Editing a minibinder against the N-acetyltransferase GCN5

Target, N-acetyltransferase GCN5 from Acetobacter: MTPLAPIIWRAMTPDDLDATQDLAAHIHTDYPESHEVFTQRLTVAPEGCHVLASPNGLEGYMISHPWQGTITPALNTLLPPLPAHPDRWYIHDLALSEAARGQGFAQQAITLAEQAARARKLARLTLVSTRHALRFWYKQGFEPETIPPAEHTILASYDPEAQLLSRALSP

Starting binder: SNEFYNRVKLANMVPAYRKARGIKLKSREIQELVEELMEFLAEKRAERGPDAEIPDEELEEELKKRVAEVLERQAQ

Predicted complex (target, then binder):
């Protein structure tokens, strides 16, 4: 018996989609997203999709992809084709099991997202943070983005106090 | 330059095609079809010029052909 099981980030594959959806349903009890949404995200931007794997299964996942401006995608929605070129990297979801929290895995995921953004020559990371996660994201250097009033309704659907945050890539 | 736009367009087109026809495709098959169609677009741009617009009708015809090939493999 080993005292520690290795837990590492690796690229998500189609074989991970069922387990990812199951984990997402446990973590996001009230806001499930469909298998089709996860499949689409993996298809459009595989370099932005990762799982935190252990010998016992998945302990987390990240879904991220190119995006544009201050537009916020609606939850549980397939991405539409963009009319313009992407200008930032959007972290759609970064979720960790309770056992995986507080061990630097979220920071590792942010580094993976930065690498993907840099490979696509995109200059910023962006995400929607719920109220309870704002302090964490501020510590990672994210700041609130000014958004058009029309976007406030979509943002509130995530959390009444949710904020669109962004940050330049690390030097 | 339009790579992400085309990937999203194809990633929406393939599932819509199979749903409209009651075809069952695994997630891996959907991913492979999108990659094959991306290669088809690249081939057409190599033939017609880097800025060539490939008609949606031509994409749909290619998709139909490749889905038929997947279905043949499923039946074996």
């Amino acid at each position: 018996m080993t005292p520690l099981a290795p837990i590492i980030w690796r690229a998500m594959t189609p074989d991970d989609l069922d387990a990812t959806q199951d984990l997402a349903a446990h973590i996001h009890t009230d806001y499930p997203e469909s298998h089709e949404v996860f499949t689409q995200r993996l298809t459009v931007a595989p370099e932005g999709c990762h799982v935190l794997a252990s010998p016992n299964g998945l302990e987390g996942y990240m879904i991220s992809h190119p995006w544009q401006g201050t537009i916020t995608p609606a939850l549980n929605t397939l991405l539409p084709p963009l009319p313009a070129h992407p200008d930032r990297w959007y972290i759609h979801d970064l979720a960790l099991s309770e056992a995986a929290r507080g061990q630097g895995f979220a920071q590792q995921a942010i580094t993976l997202a930065e690498q993907a953004a840099r490979a696509r020559k995109l200059a910023r990371l962006t995400l929607v943070s719920t109220r309870h996660a704002l302090r964490f994201w501020y510590k990672q250097g994210f700041e609130p983005e000014t958004i058009p009033p029309a976007e406030h309704t979509i943002l509130a659907s995530y959390d009444p106090e949710a904020q669109l945050l962004s940050r330049a890539l690390s030097p | 330059s339009n790579e992400f736009y085309n990937r999203v367009k194809l990633a929406n087109m393939v599932p819509a095609y199979r749903k409209a026809r009651g075809i069952k495709l695994k997630s891996r098959e959907i991913q492979e079809l999108v990659e094959e169609l991306m290669e088809f677009l690249a081939e057409k741009r190599a033939e017609r010029g880097p800025d060539a617009e490939i008609p949606d009708e031509e994409l749909e015809e290619e998709l139909k052909k490749r889905v038929a090939e997947v279905l043949e493999r499923q039946a074996q």

Every structure and outcome here is a computer prediction, with no laboratory measurement behind it.

1. Q: The starting binder is our first reference, and its Lys9, on helix 1, only grazes the target's Pro81. Where is the Lys9→Thr variant predicted to land relative to the reference? A: Below it. The variant cannot be placed on the target with confidence. So faint a contact hardly explains this, though threonine's branched side chain may suit the helix less well.

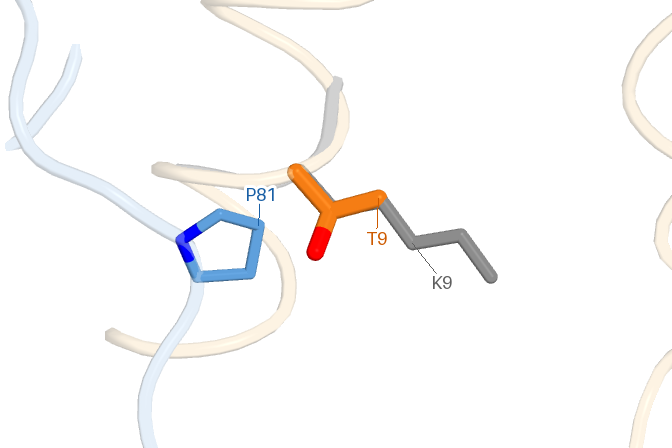
Lys9→Thr beside target Pro81, with the old side chain in gray, the new one in orange and the target in blue. The close-ups each come from a single predicted structure, whose polar contacts are dashed; some don't hold up in repeat predictions, and the text doesn't count them.

2. Q: The binder's Asn12, on helix 1, hydrogen-bonds to the target's Gln40 and Leu79 backbone. Is predicted binding enhanced by Asn12→Phe? A: No, it is greatly diminished. No reliable arrangement of the complex emerges, probably because a bulky phenyl ring can replace neither hydrogen bond.

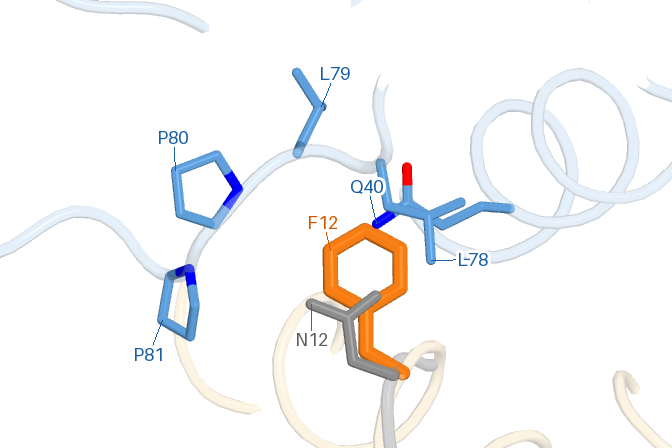
Asn12→Phe, overlaid on the reference pose, with target Gln40 and Leu79.

3. Q: The binder's Phe4, early in helix 1, rests against the target's Val44 and Pro66. Is Phe4→Asn expected to increase affinity? A: No; a large decrease is expected. The binder's position becomes uncertain, and a small polar amide is likely a poor partner for these nonpolar residues.

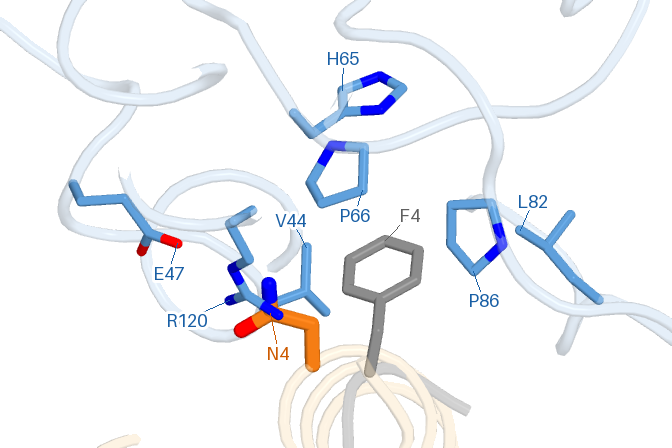
Phe4→Asn, overlaid on the reference pose, with target Val44, His65 and Pro66.

4. Q: If Phe4→Ile, replacing that same ring beside target Val44 and Pro66, were the only difference from the reference, would predicted binding remain the same? A: No, it would decrease sharply. The variant has no dependable placement. Isoleucine is hydrophobic too, so the site seems to need the ring's reach or flat shape as well.

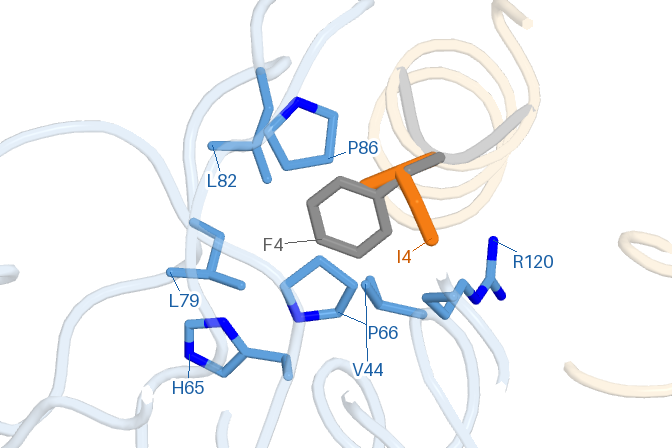
Phe4→Ile near target Val44, His65 and Pro66.

5. Q: Next along helix 1, the binder's Tyr5 lies against the target's Pro81 and Leu82. May I ask whether Tyr5→Trp is bad news for predicted binding? A: Yes, very bad news. It is no longer clear how the two proteins meet. The larger indole may not fit where tyrosine does.

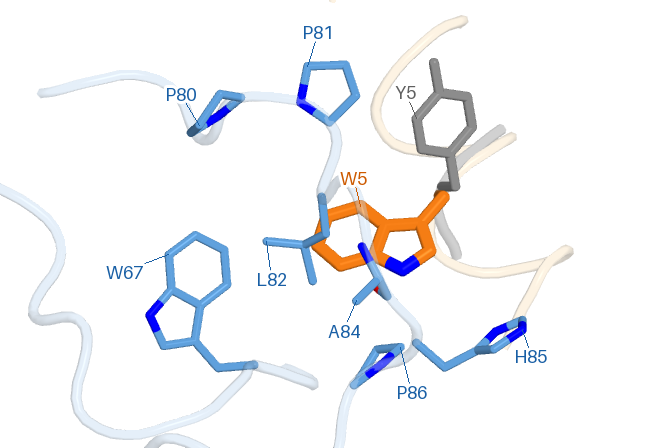
Tyr5→Trp, overlaid on the reference pose, with target Pro81 and Leu82.

6. Q: Phe4→Tyr adds a hydroxyl to the binder ring that touches target Val44 and Pro66. Where does this variant land in the predictions? A: Far below the reference. No trustworthy complex is found, perhaps because the hydroxyl crowds the site or is buried without a hydrogen-bond partner.

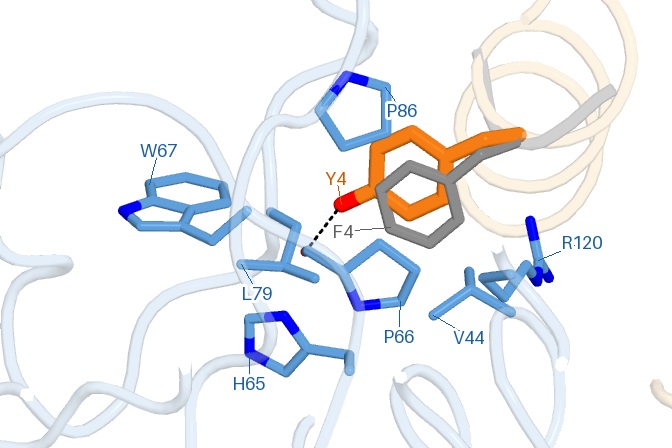
Phe4→Tyr among target Val44, His65, Pro66 and Trp67.

7. Q: On helix 2, the binder's Gln31 leans on the target's Pro14. Is modelled binding enhanced by Gln31→Met? A: Yes, greatly, and this variant becomes the reference. Methionine keeps the contact with target Pro14 and adds Leu42 and Thr43. Its flexible, nonpolar chain probably suits their carbon surfaces better than an amide does.

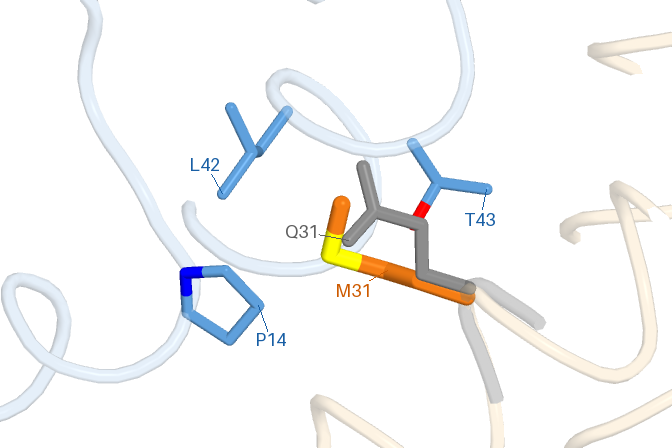
Gln31→Met with target Pro14, Leu42 and Thr43.

8. Q: The binder's Met31 now spans target Pro14, Leu42 and Thr43. Is Met31→Pro expected to increase affinity? A: No; a steep drop is expected. The binding geometry is left unresolved. Proline lacks both methionine's reach and a backbone NH, so it likely gives up the packing and distorts helix 2.

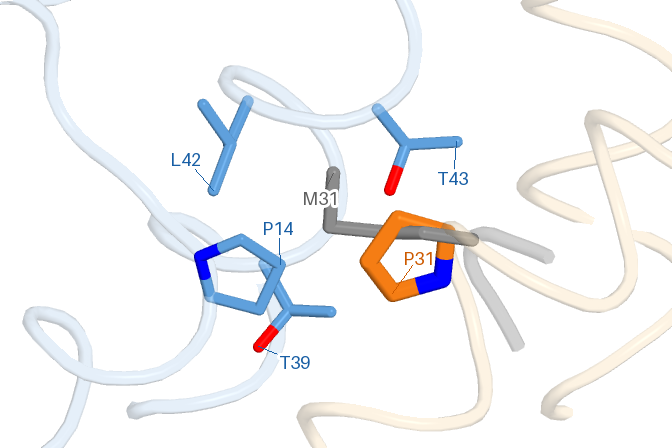
Met31→Pro with target Pro14, Thr39, Leu42 and Thr43.

9. Q: In the current reference, the binder's Phe4 touches target Val44, His65 and Pro66. If Phe4→Met were the only difference, would predicted binding remain the same? A: No, it would fall a long way. Methionine still meets target Val44 and Pro66 but trades His65 for Leu82. Taken with asparagine, isoleucine and tyrosine, this suggests that the site prefers a plain phenyl ring.

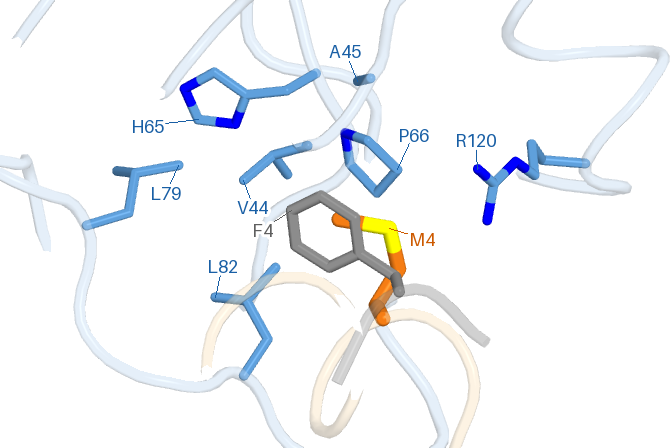
Phe4→Met near target Val44, His65, Pro66 and Leu82.

10. Q: Asn12→Ser shortens the binder side chain that bonds to the target's Gln40 and Leu79 backbone. Would you mind telling me whether that is bad news for predicted binding? A: Yes, it is very bad news. Serine only brushes those two residues. Although polar, it appears too short to make the hydrogen bonds.

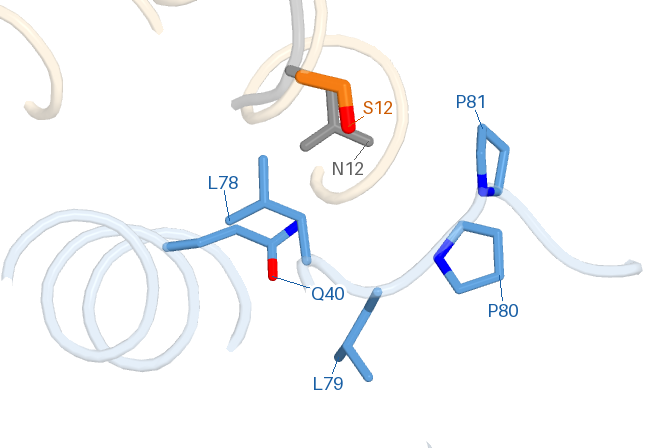
Asn12→Ser near target Gln40 and Leu79.

11. Q: The binder's Val8, on helix 1, nestles among target Val44, Leu79, Pro80 and Pro81. Where is Val8→Met predicted to land relative to the reference? A: Far below it. Methionine keeps these neighbours and also reaches target Leu82, so the contacts alone do not explain the loss. A longer chain may be strained in a space that valine already fills.

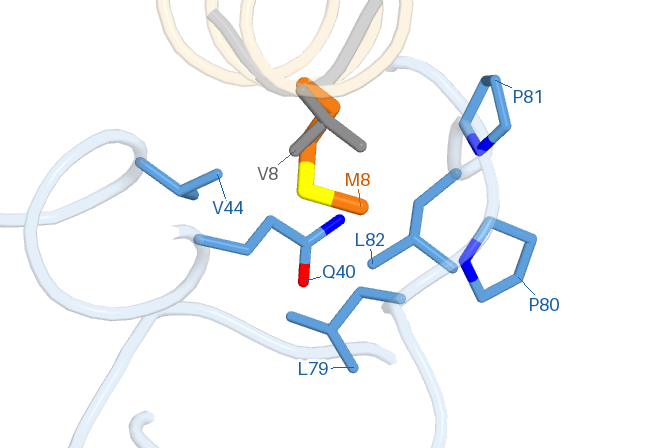
Val8→Met among target Val44, Leu79, Pro80, Pro81 and Leu82.

12. Q: Asn12→Gln lengthens the binder's link to the target's Gln40 and Leu79 backbone by one carbon. Is computed binding enhanced? A: No, it is much diminished. Glutamine keeps the backbone bond but loses the one to Gln40. Elsewhere, binder Phe4 gains contact with target Pro83, while a salt bridge between binder Lys19 and target Glu36 disappears. Of the residues tried here, only asparagine seems to have the length and chemistry for both hydrogen bonds.

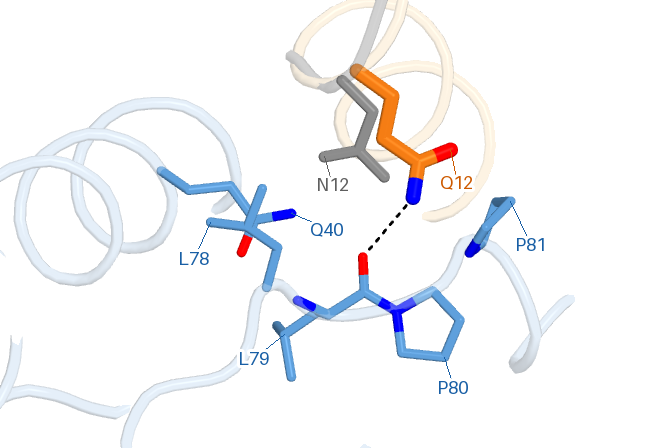
Asn12→Gln near target Gln40 and Leu79.

13. Q: The binder's Arg7, on helix 1, hydrogen-bonds to the target's Thr43 backbone and lies against its Val44. Is Arg7→Glu expected to increase affinity? A: No; a large decrease is expected. The variant finds no convincing seat on the target. Glutamate is shorter and cannot donate a hydrogen bond to a backbone carbonyl, which may explain the loss, as may its reversed charge.

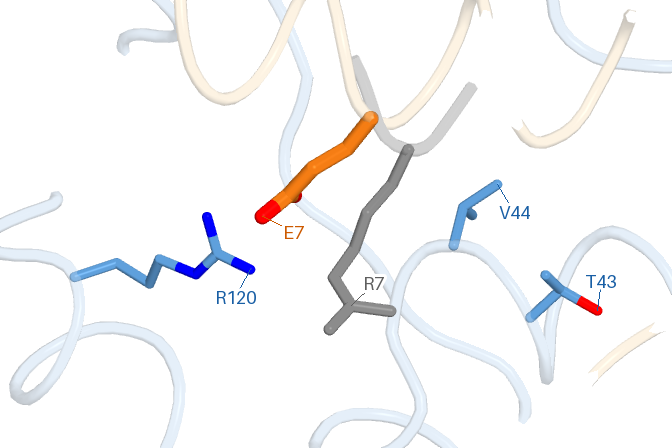
Arg7→Glu, overlaid on the reference pose, with target Thr43, Val44 and Arg120.

14. Q: The binder's Pro15, in helix 1, scarcely reaches target Glu36. If Pro15→Leu were the only difference from the reference, would predicted binding remain the same? A: No, it would increase greatly, and this step sets a new reference carrying both Leu15 and Met31. Leucine settles against target Glu36, Gln40 and Leu78. The binder's Tyr5, Lys9 and Ile30 also gain packing with the target's Pro83, Pro81 and Thr39, respectively. Meanwhile binder Ala11 leaves target Thr43, and binder Lys19 loses its salt bridge to target Glu36. The gain may come from leucine's larger nonpolar surface, from a more regular helix without proline, or from both.

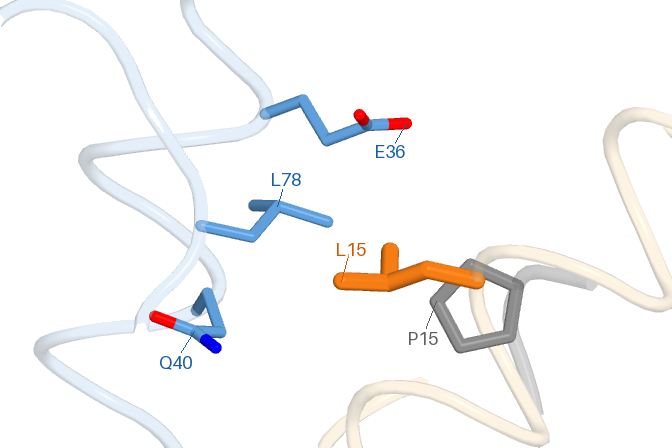
Pro15→Leu with target Glu36, Gln40 and Leu78.

15. Q: Met31→His replaces the binder side chain that covers target Pro14, Leu42 and Thr43. Might I ask whether this is bad news for modelled binding? A: Yes, very bad news. Histidine makes only glancing contact with Leu42 and Thr43. Its rigid, polar ring probably cannot follow this surface as methionine does.

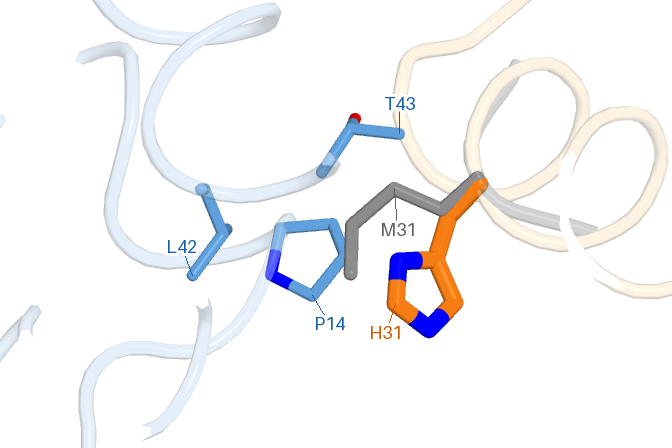
Met31→His with target Pro14, Leu42 and Thr43.

16. Q: Met31→Arg puts a long, charged chain at that same binder position, facing target Pro14, Leu42 and Thr43. Where is it predicted to land relative to the reference? A: Below it, so methionine stays. Arginine merely skims target Pro14, Thr43 and Pro46. Length and flexibility seem insufficient when the tip carries a charge onto a largely nonpolar patch.

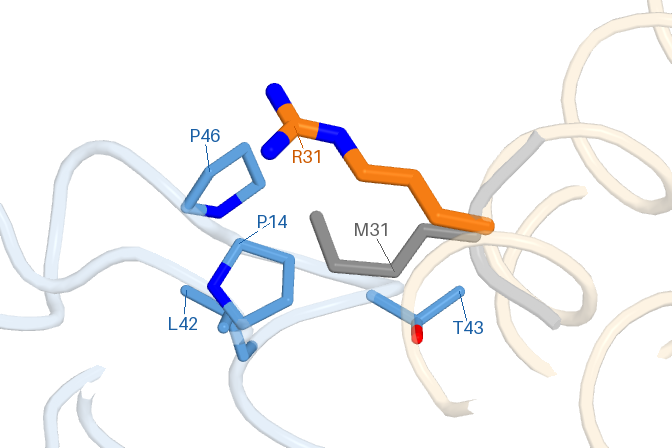
Met31→Arg with target Pro14, Leu42, Thr43 and Pro46.

The best design overall carries Pro15→Leu/Gln31→Met. Its interface is modelled with confidence, and it is predicted to bind far better than the starting binder.

Final binder: SNEFYNRVKLANMVLAYRKARGIKLKSREIMELVEELMEFLAEKRAERGPDAEIPDEELEEELKKRVAEVLERQAQ

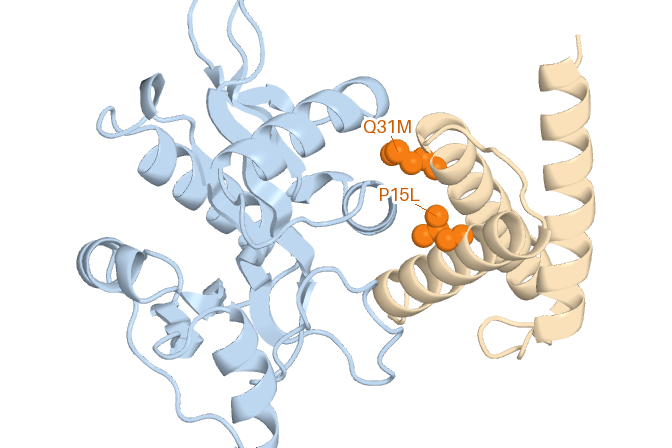
The whole final complex, with the target in pale blue, the binder in pale orange and the side chains from Pro15→Leu/Gln31→Met as orange spheres.

The predictions favor a binder whose helix 1 presents closely fitted nonpolar side chains alongside a precise polar contact. Position 4 wants phenylalanine, which in the final model meets target Val44, His65, Pro66 and Trp67. Binder Tyr5 and Val8 cover the target's proline-rich loop from Leu79 to Pro83, and each is preferred to the one larger residue tried. Position 12 wants asparagine, bonding to the target's Gln40 and Leu79 backbone, and position 15 does better with leucine against target Glu36, Gln40 and Leu78. Binder Arg7 and Lys9, resting on target Val44 and Pro81 respectively, are also worth keeping.

On helix 2, the predictions favor methionine at position 31, across target Pro14, Leu42 and Thr43. Binder Ser27 and Ile30 meet target Thr39, and binder Val34 meets target Thr43. Across both helices, salt bridges join binder Glu3, Arg18 and Arg28 to target Arg120, Glu36 and Asp15, respectively. No step edits these supporting positions, so their importance is untested.

In the binder, the predictions argue against proline at 15 or 31, polar or charged side chains at 31, glutamate at 7 and threonine at 9. They also discourage seemingly conservative swaps at 4, 5, 8 and 12, where size and shape appear to matter as well as chemical class.